# Substitutions in a minibinder against YafQ

The target is the mRNA interferase YafQ.

Target sequence: MKKISVSNQCKRDIRSHYLQLITPEWAEVLHTLCQGLPLPERYRDYALSGDLQGLRDCHVKPDLVLLYRRGEKAIELVRLGSHSELGIG

Starting minibinder: NSELEKIFLREFGPKLGKIYYKAYKAASKFLLEKVEELKKKGYSKEEAIKKIMRYFNDILESIKLIGIKEAEKNFKKLKKFILEELKKQ

Co-folded model of the target and the binder:
Amino acid sequence: MKKISVSNQCKRDIRSHYLQLITPEWAEVLHTLCQGLPLPERYRDYALSGDLQGLRDCHVKPDLVLLYRRGEKAIELVRLGSHSELGIG
Amino acid sequence: NSELEKIFLREFGPKLGKIYYKAYKAASKFLLEKVEELKKKGYSKEEAIKKIMRYFNDILESIKLIGIKEAEKNFKKLKKFILEELKKQ
Repeated sequence: MKKISVSNQCKRDIRSHYLQLITPEWAEVLHTLCQGLPLPERYRDYALSGDLQGLRDCHVKPDLVLLYRRGEKAIELVRLGSHSELGIG
Repeated sequence: NSELEKIFLREFGPKLGKIYYKAYKAASKFLLEKVEELKKKGYSKEEAIKKIMRYFNDILESIKLIGIKEAEKNFKKLKKFILEELKKQ
């Protein structure tokens, strides 16, 4: 089971959104990623390209996006926020 | 149900109590479904609850990283309410 690593910016993102994370969706996303398993399709998990290559984008909610990286021993949480806040859509 | 909502309003205050009560209801519904899935696979109720309550460890770790002690305290209260509901069912 992989550990969770959180960037400094993502700690601030979580602080801003934490009431939205007290949810079954957030629990399922974190748990599934830490098991090294693919996320269910409803989370629309996909690899990013270009300057964001190596990152993945998943939708915890329709407008609450987690940018993360799959490491060998850790899931790295990079950013969390709306599409507008993250400049991705 | 309305009795429990009043308890949430007392435990968390009028604004946060409504938010946490909604989170409690959604989480309890989701997790009861997951417990039933595990029981169909042959896990005892107690084993199933233990596996499902691991989701809250991931949420708790993300909350600890933001450094807001009241958020951590409130989440632990929510987790306790959910655990009691799962054991009752």

Every structure and outcome here reflects a computed view of the interface, and none is a laboratory measurement.

## Binder helix 2 and its neighbours

Predicted affinity after Ala23Gly, in binder helix 2, stands below that of the starting design. Neither version can be placed reliably on YafQ, so contacts offer no explanation, though glycine may make the helix less stable.

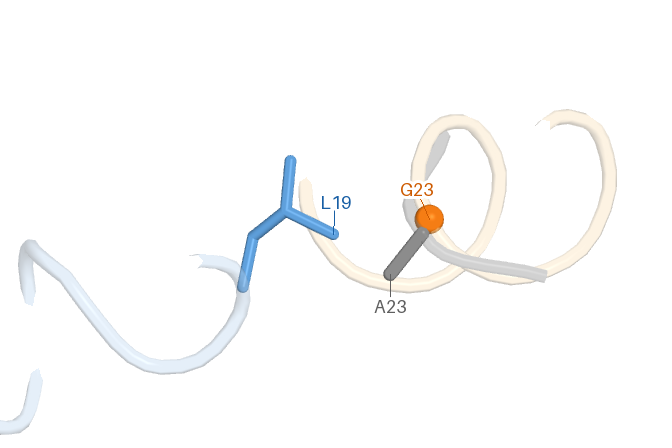
Ala23Gly near target Leu19, with the old binder laid onto the new pose, the old side chain gray, the new one orange and the target's residues blue. In every panel, a dashed line is a polar contact in that particular model; a bond that most other predictions lack is treated as absent in the text.

Tyr20Leu/Ser62Arg appears to impair binding in the prediction. It removes an aromatic ring from helix 2 and adds a long, positively charged side chain to helix 3. The binding mode remains uncertain, and either substitution could be responsible.

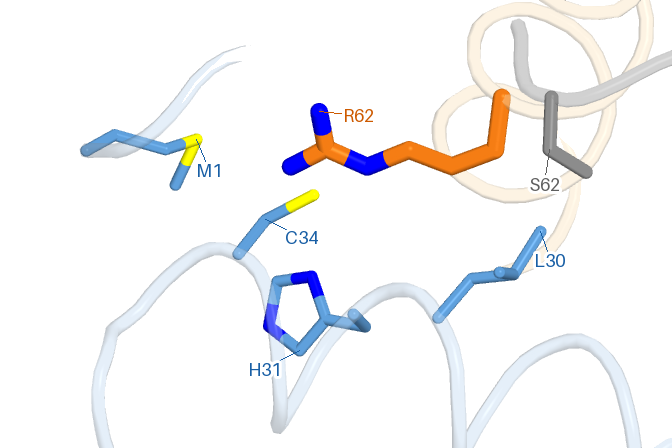
Ser62Arg with target Met1, Leu30, His31 and Cys34, the old binder overlaid on the new pose.

With Phe30Met/Tyr55Thr, the binder is expected to grip the target less well. Helices 2 and 3 each give up an aromatic side chain, but without a trustworthy pose the loss cannot be traced to any contact.

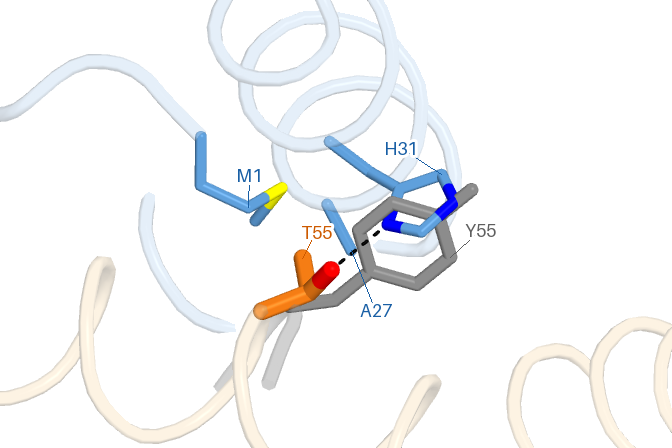
Tyr55Thr with target Met1, Ala27 and His31, the old binder overlaid on the new pose.

Computed affinity after Phe30Leu/Phe75Arg falls below that of the start. A smaller hydrophobic residue enters helix 2 and a charged one enters helix 4, and the complex is again too uncertain to show which matters.

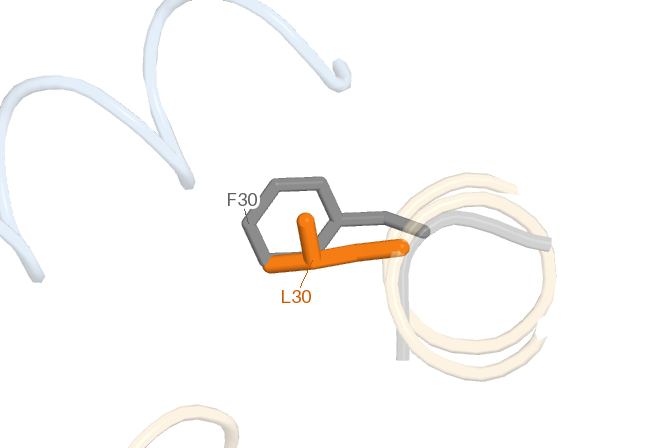
Phe30Leu, the old binder overlaid on the new pose, with no target residue near enough to draw.

Ile19Val/Ala71Val appears to have little effect on predicted binding. Trimming a side chain in helix 2 and enlarging one in helix 4 leaves the binder's placement unresolved, and the starting design remains the current lead.

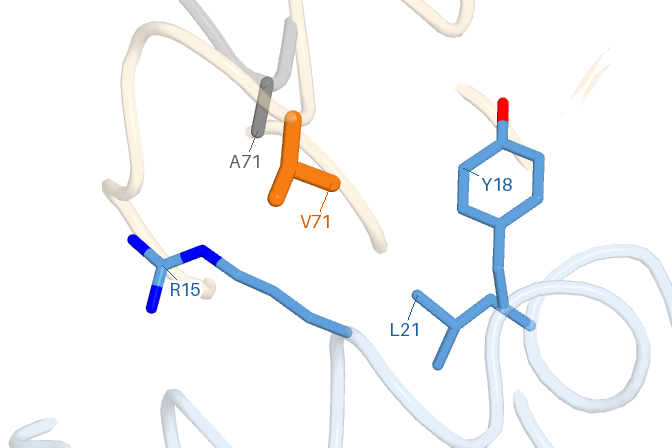
Ala71Val with target Arg15, Tyr18 and Leu21, the old binder overlaid on the new pose.

## The face of binder helix 3

With Asp58Met/Ile66Ala, the binder is predicted to grip the target far better, and it now takes up a well-defined pose. Binder Met58 rests against target Leu30, His31 and Cys34, while binder Ala66 meets target Ile14.

Methionine plausibly suits this largely nonpolar patch better than aspartate, whose charge is costly to bury, and alanine may let helix 3 approach more closely than isoleucine does. Neither substitution is tested alone, so the gain belongs to the pair. Both carry forward in what becomes the current lead.

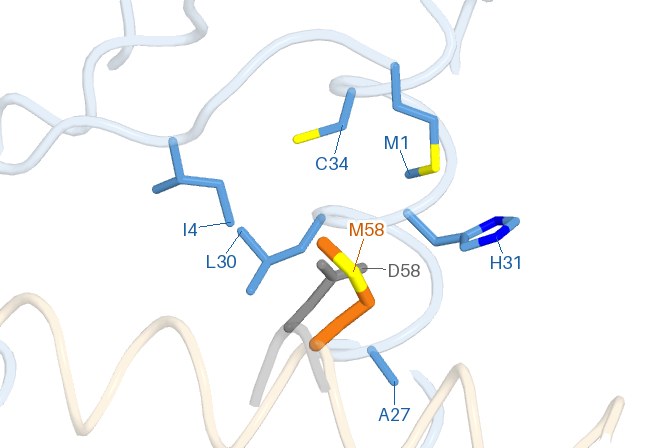
Asp58Met with target Met1, Ile4, Ala27, Leu30, His31 and Cys34.

Modelled affinity after Met58Gln stands below that of the current lead. Glutamine still meets target Leu30 and His31 but no longer reaches Cys34. Elsewhere, binder Tyr20, Ile59 and Ser62 lose their packing against target Leu19, Ile22 and Trp26, respectively. The amide is close to methionine in length, so its polarity or the shape of its tip may be what fits poorly.

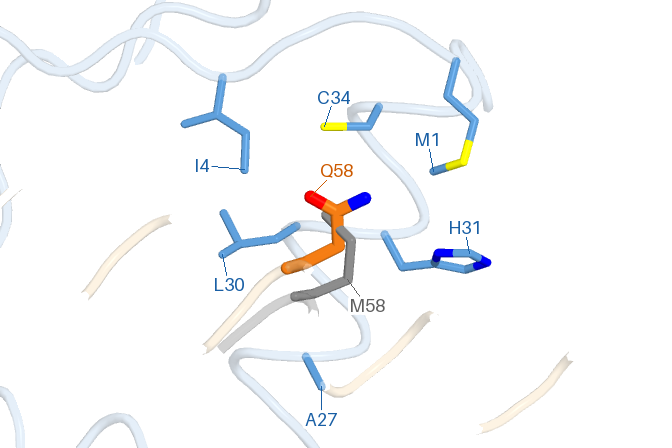
Met58Gln with target Met1, Ile4, Ala27, Leu30, His31 and Cys34.

Leu65Tyr appears to weaken predicted binding. Binder Leu65 lies against Ile4 and Val6 on a target strand; tyrosine keeps both contacts and adds a hydrogen bond to the Ile4 backbone. However, binder Ile59 parts from target Ile22 and Trp26, and binder Ile63 from target Tyr18. Accommodating the ring may shift the helix, costing more than the hydrogen bond returns.

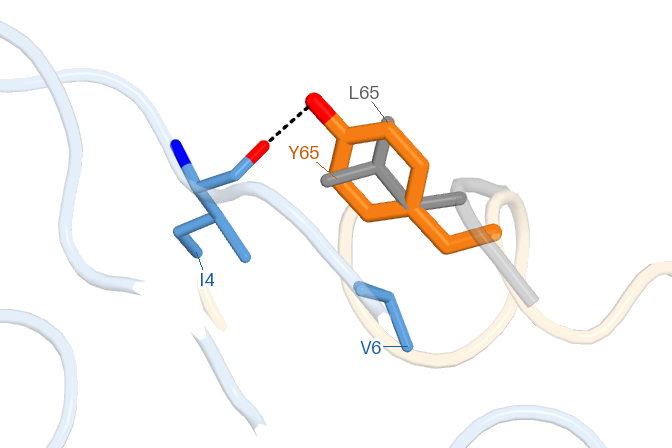
Leu65Tyr beside target Ile4 and Val6.

## The patches around target Ile22 and His31

With Ala23Val, the modelled binder holds the target less firmly. Either side chain touches Ile22 in a target loop, but with valine, binder Tyr20, Phe75 and Leu78 come away from target Leu19, Tyr18 and Ile22, respectively. The branched side chain probably acts as a wedge where the surfaces otherwise sit close together.

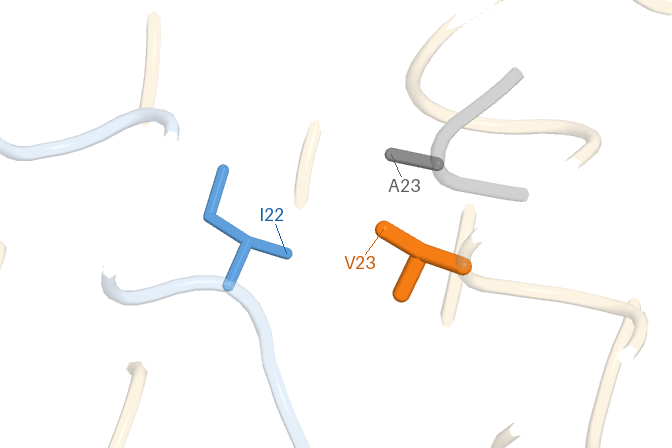
Ala23Val beside target Ile22.

Expected affinity after Met58Ile is lower than that of the current lead. Isoleucine retains the contacts with target Leu30, His31 and Cys34 and adds Ile4, yet binder Ile59 loses target Ile22, and binder Ile63 and Phe75 lose target Tyr18. Hydrophobicity alone seems insufficient here, perhaps because branching next to the backbone changes how helix 3 is seated.

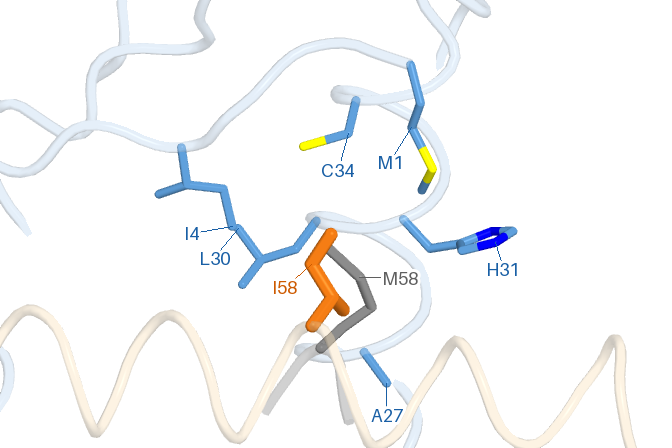
Met58Ile with target Met1, Ile4, Ala27, Leu30, His31 and Cys34.

Tyr20Gln is predicted to impair binding. The binder's tyrosine covers target Leu19 and Ile22, whereas glutamine only grazes Ile22. Binder Ala23 also loses target Ile22, and binder Ile68 and Phe75 separate from target Tyr18. A broad ring likely shields these hydrophobic target residues better than a flexible polar chain can.

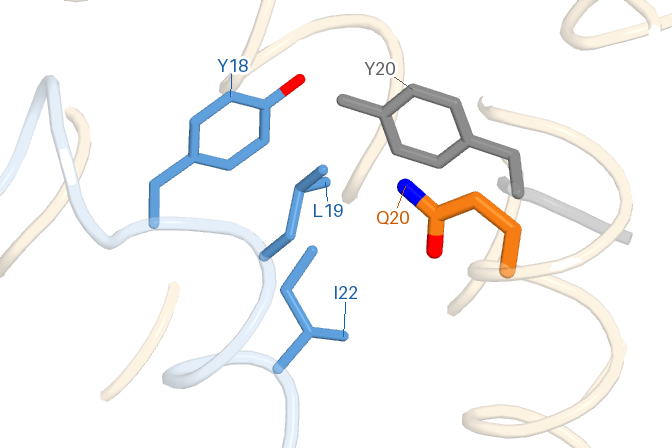
Tyr20Gln with target Tyr18, Leu19 and Ile22.

With Met58His/Phe75Val, the computed grip on the target is much stronger. Binder His58 keeps methionine's packing against target Leu30, His31 and Cys34 and adds a hydrogen bond to His31. Binder Val75 stays on target Ile22 but gives up phenylalanine's contact with Tyr18. Binder Ala26 now reaches target Pro24, while binder Leu78 draws back from target Ile22.

Histidine offers both a flat packing surface and a polar partner, and the smaller valine may let the helices settle differently, but their contributions cannot be separated. This mutant becomes the current lead, with both substitutions kept.

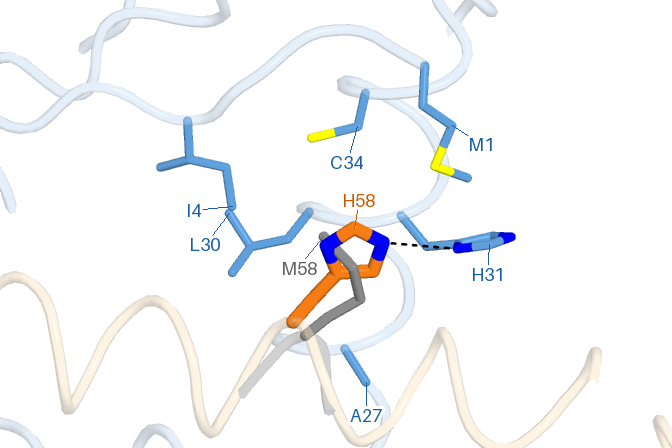
Met58His with target Met1, Ile4, Ala27, Leu30, His31 and Cys34.

Predicted affinity after Ala23Met stands far below that of the current lead. Methionine keeps alanine's contact with target Ile22 and adds Leu19, so the contacts do not account for the drop. Taken with the valine mutant, it suggests that there is little room at binder position 23.

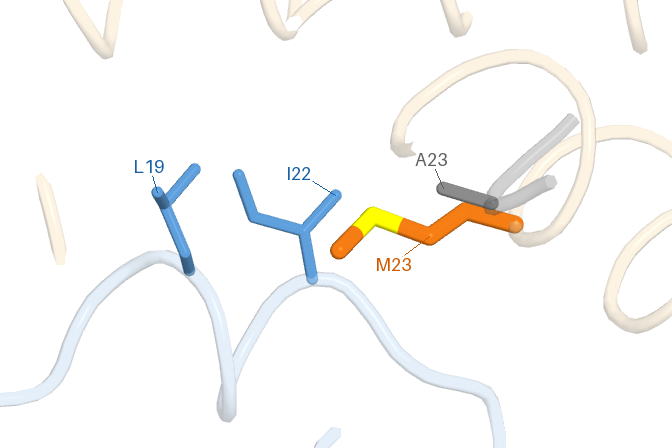
Ala23Met beside target Leu19 and Ile22.

## Along the target from Leu19 to Ala27

Ala27Leu appears to improve binding in the prediction. Alanine at this helix 2 position only brushes target Pro24, while leucine lies across target Ile22, Thr23 and Pro24. Binder His58 also gains a contact with target Ile4. Leucine probably fills spare space where the target's loop turns into a helix, and the substitution joins the current lead.

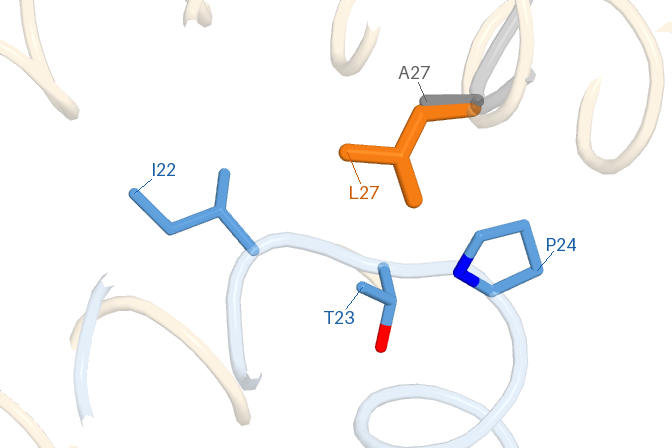
Ala27Leu with target Ile22, Thr23 and Pro24.

With Leu78Trp, the binder is expected to grip the target worse. Leucine in helix 4 scarcely reaches target Ile22 and tryptophan makes fuller contact, but binder His58 loses target Ile4. The bulky ring may tilt the binder, improving local packing at the expense of a distant patch.

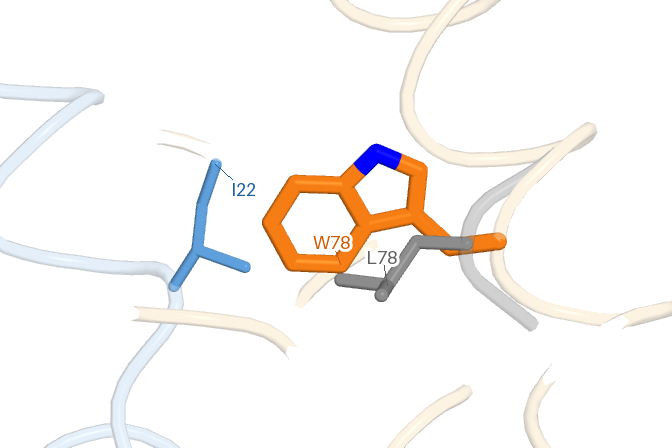
Leu78Trp beside target Ile22.

Computed affinity after Ile59Met is about level with that of the current lead. Both side chains sit against target Ile22, Trp26 and Ala27, which suggests that this nonpolar site accepts either a branched or an unbranched residue of similar size. The binder keeps Ile59.

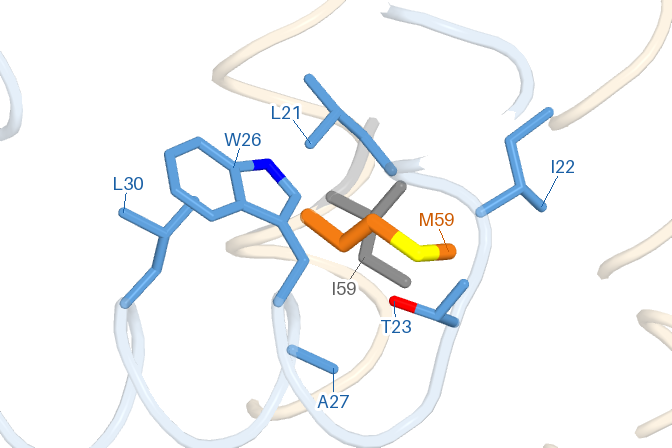
Ile59Met with target Leu21, Ile22, Thr23, Trp26, Ala27 and Leu30.

Leu27Glu/Ile59Asn appears to impair predicted binding severely. Binder Glu27 still touches target Thr23 and Pro24 and hydrogen bonds to the Thr23 backbone, but loses Ile22. Binder Asn59 hydrogen bonds to the backbone of target Leu21 and keeps target Ala27, but loses Ile22 and Trp26.

The likely lesson is that these backbone hydrogen bonds cannot repay the lost hydrophobic packing and the cost of taking polar groups out of water. How the penalty divides between the substitutions is unknown.

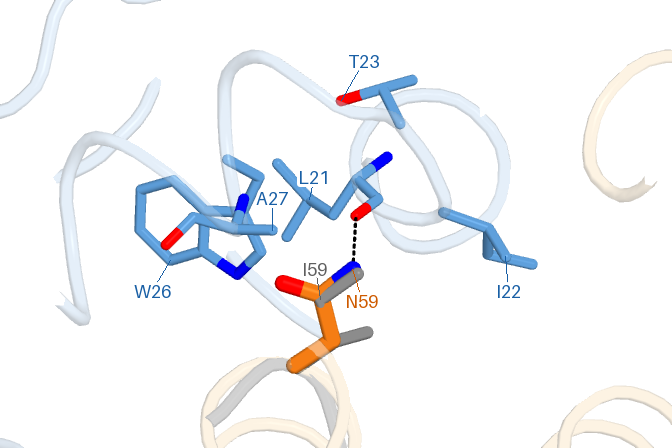
Ile59Asn with target Leu21, Ile22, Thr23, Trp26 and Ala27.

With Ala26Gln, the modelled binder grips the target about the same. Glutamine contacts target Pro24 just as alanine does, and its amide may simply remain in solvent. The current lead retains Ala26.

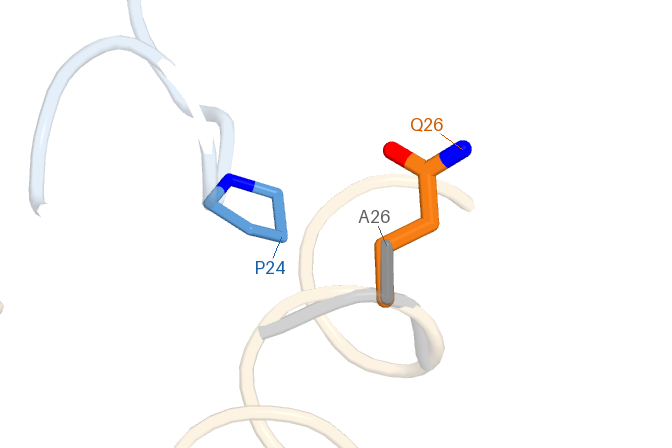
Ala26Gln beside target Pro24.

Predicted affinity after Ile19Met/Arg54Gln roughly matches that of the current lead. Binder position 19 meets target Leu19 with either side chain. Binder Arg54 only skims target Met1 and His31, and glutamine skims His31 alone. The interface changes little, and neither substitution is kept.

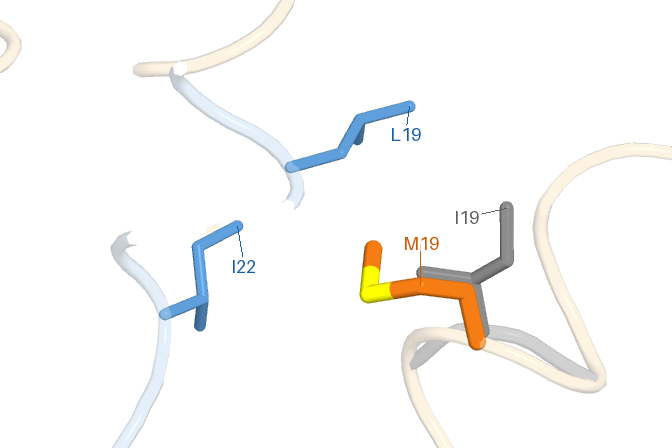
Ile19Met beside target Leu19 and Ile22.

## The whole interface

The highest-ranked design carries Ala27Leu/Asp58His/Ile66Ala/Phe75Val relative to the start. It is predicted to bind far better than the starting design, and its interface is modelled with confidence.

Final sequence: NSELEKIFLREFGPKLGKIYYKAYKALSKFLLEKVEELKKKGYSKEEAIKKIMRYFNHILESIKLAGIKEAEKNVKKLKKFILEELKKQ

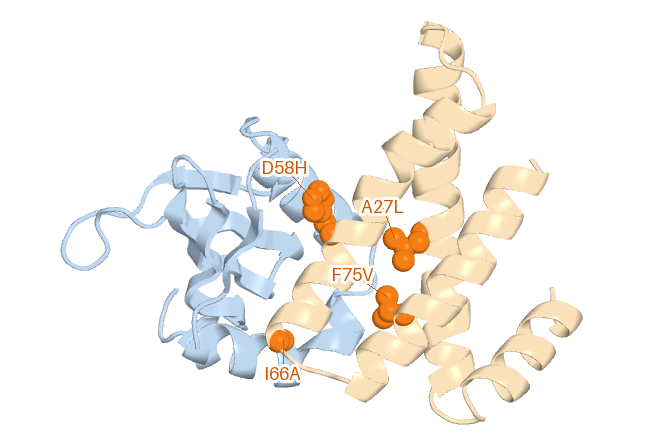
The final complex, with YafQ pale blue, the binder pale orange and the side chains that differ from the start as orange spheres.

The predictions favor a binder that surrounds target Ile22 with well-fitted, largely nonpolar side chains, here Tyr20, Ala23, Leu27, Ile59 and Val75. The preferred size varies by position. Leucine improves on alanine at 27, yet one helical turn away at 23, alanine outranks glycine, valine and methionine. Position 20 prefers its aromatic ring to an amide, and position 59 accepts isoleucine or methionine.

Against target Leu30, His31 and Cys34, they favor a residue at binder position 58 that covers the patch without branching at the backbone. Methionine outranks glutamine and isoleucine, and histidine, which also hydrogen bonds, does best when introduced with Val75. Further along helix 3, leucine is preferred to tyrosine at 65, and the small Ala66, introduced only as part of a pair, sits on target Ile14 with a backbone hydrogen bond to target Arg15.

Supporting contacts are less well tested. Binder Leu16 and Ile19 cover target Leu19, binder Ile68 and Ala71 meet target Tyr18, and binder Ser62 hydrogen bonds to target Trp26. Binder Phe30 and Tyr55 lie along the target helix bearing Glu28, which forms a salt bridge with binder Lys34. Binder positions 19, 26 and 54 tolerate the substitutions tried.

The predictions disfavor making binder positions 27 and 59 both polar, and adding bulk at 23, 65 or 78. A new contact or hydrogen bond is best judged alongside the packing it disturbs elsewhere, especially around target Tyr18 and Ile22.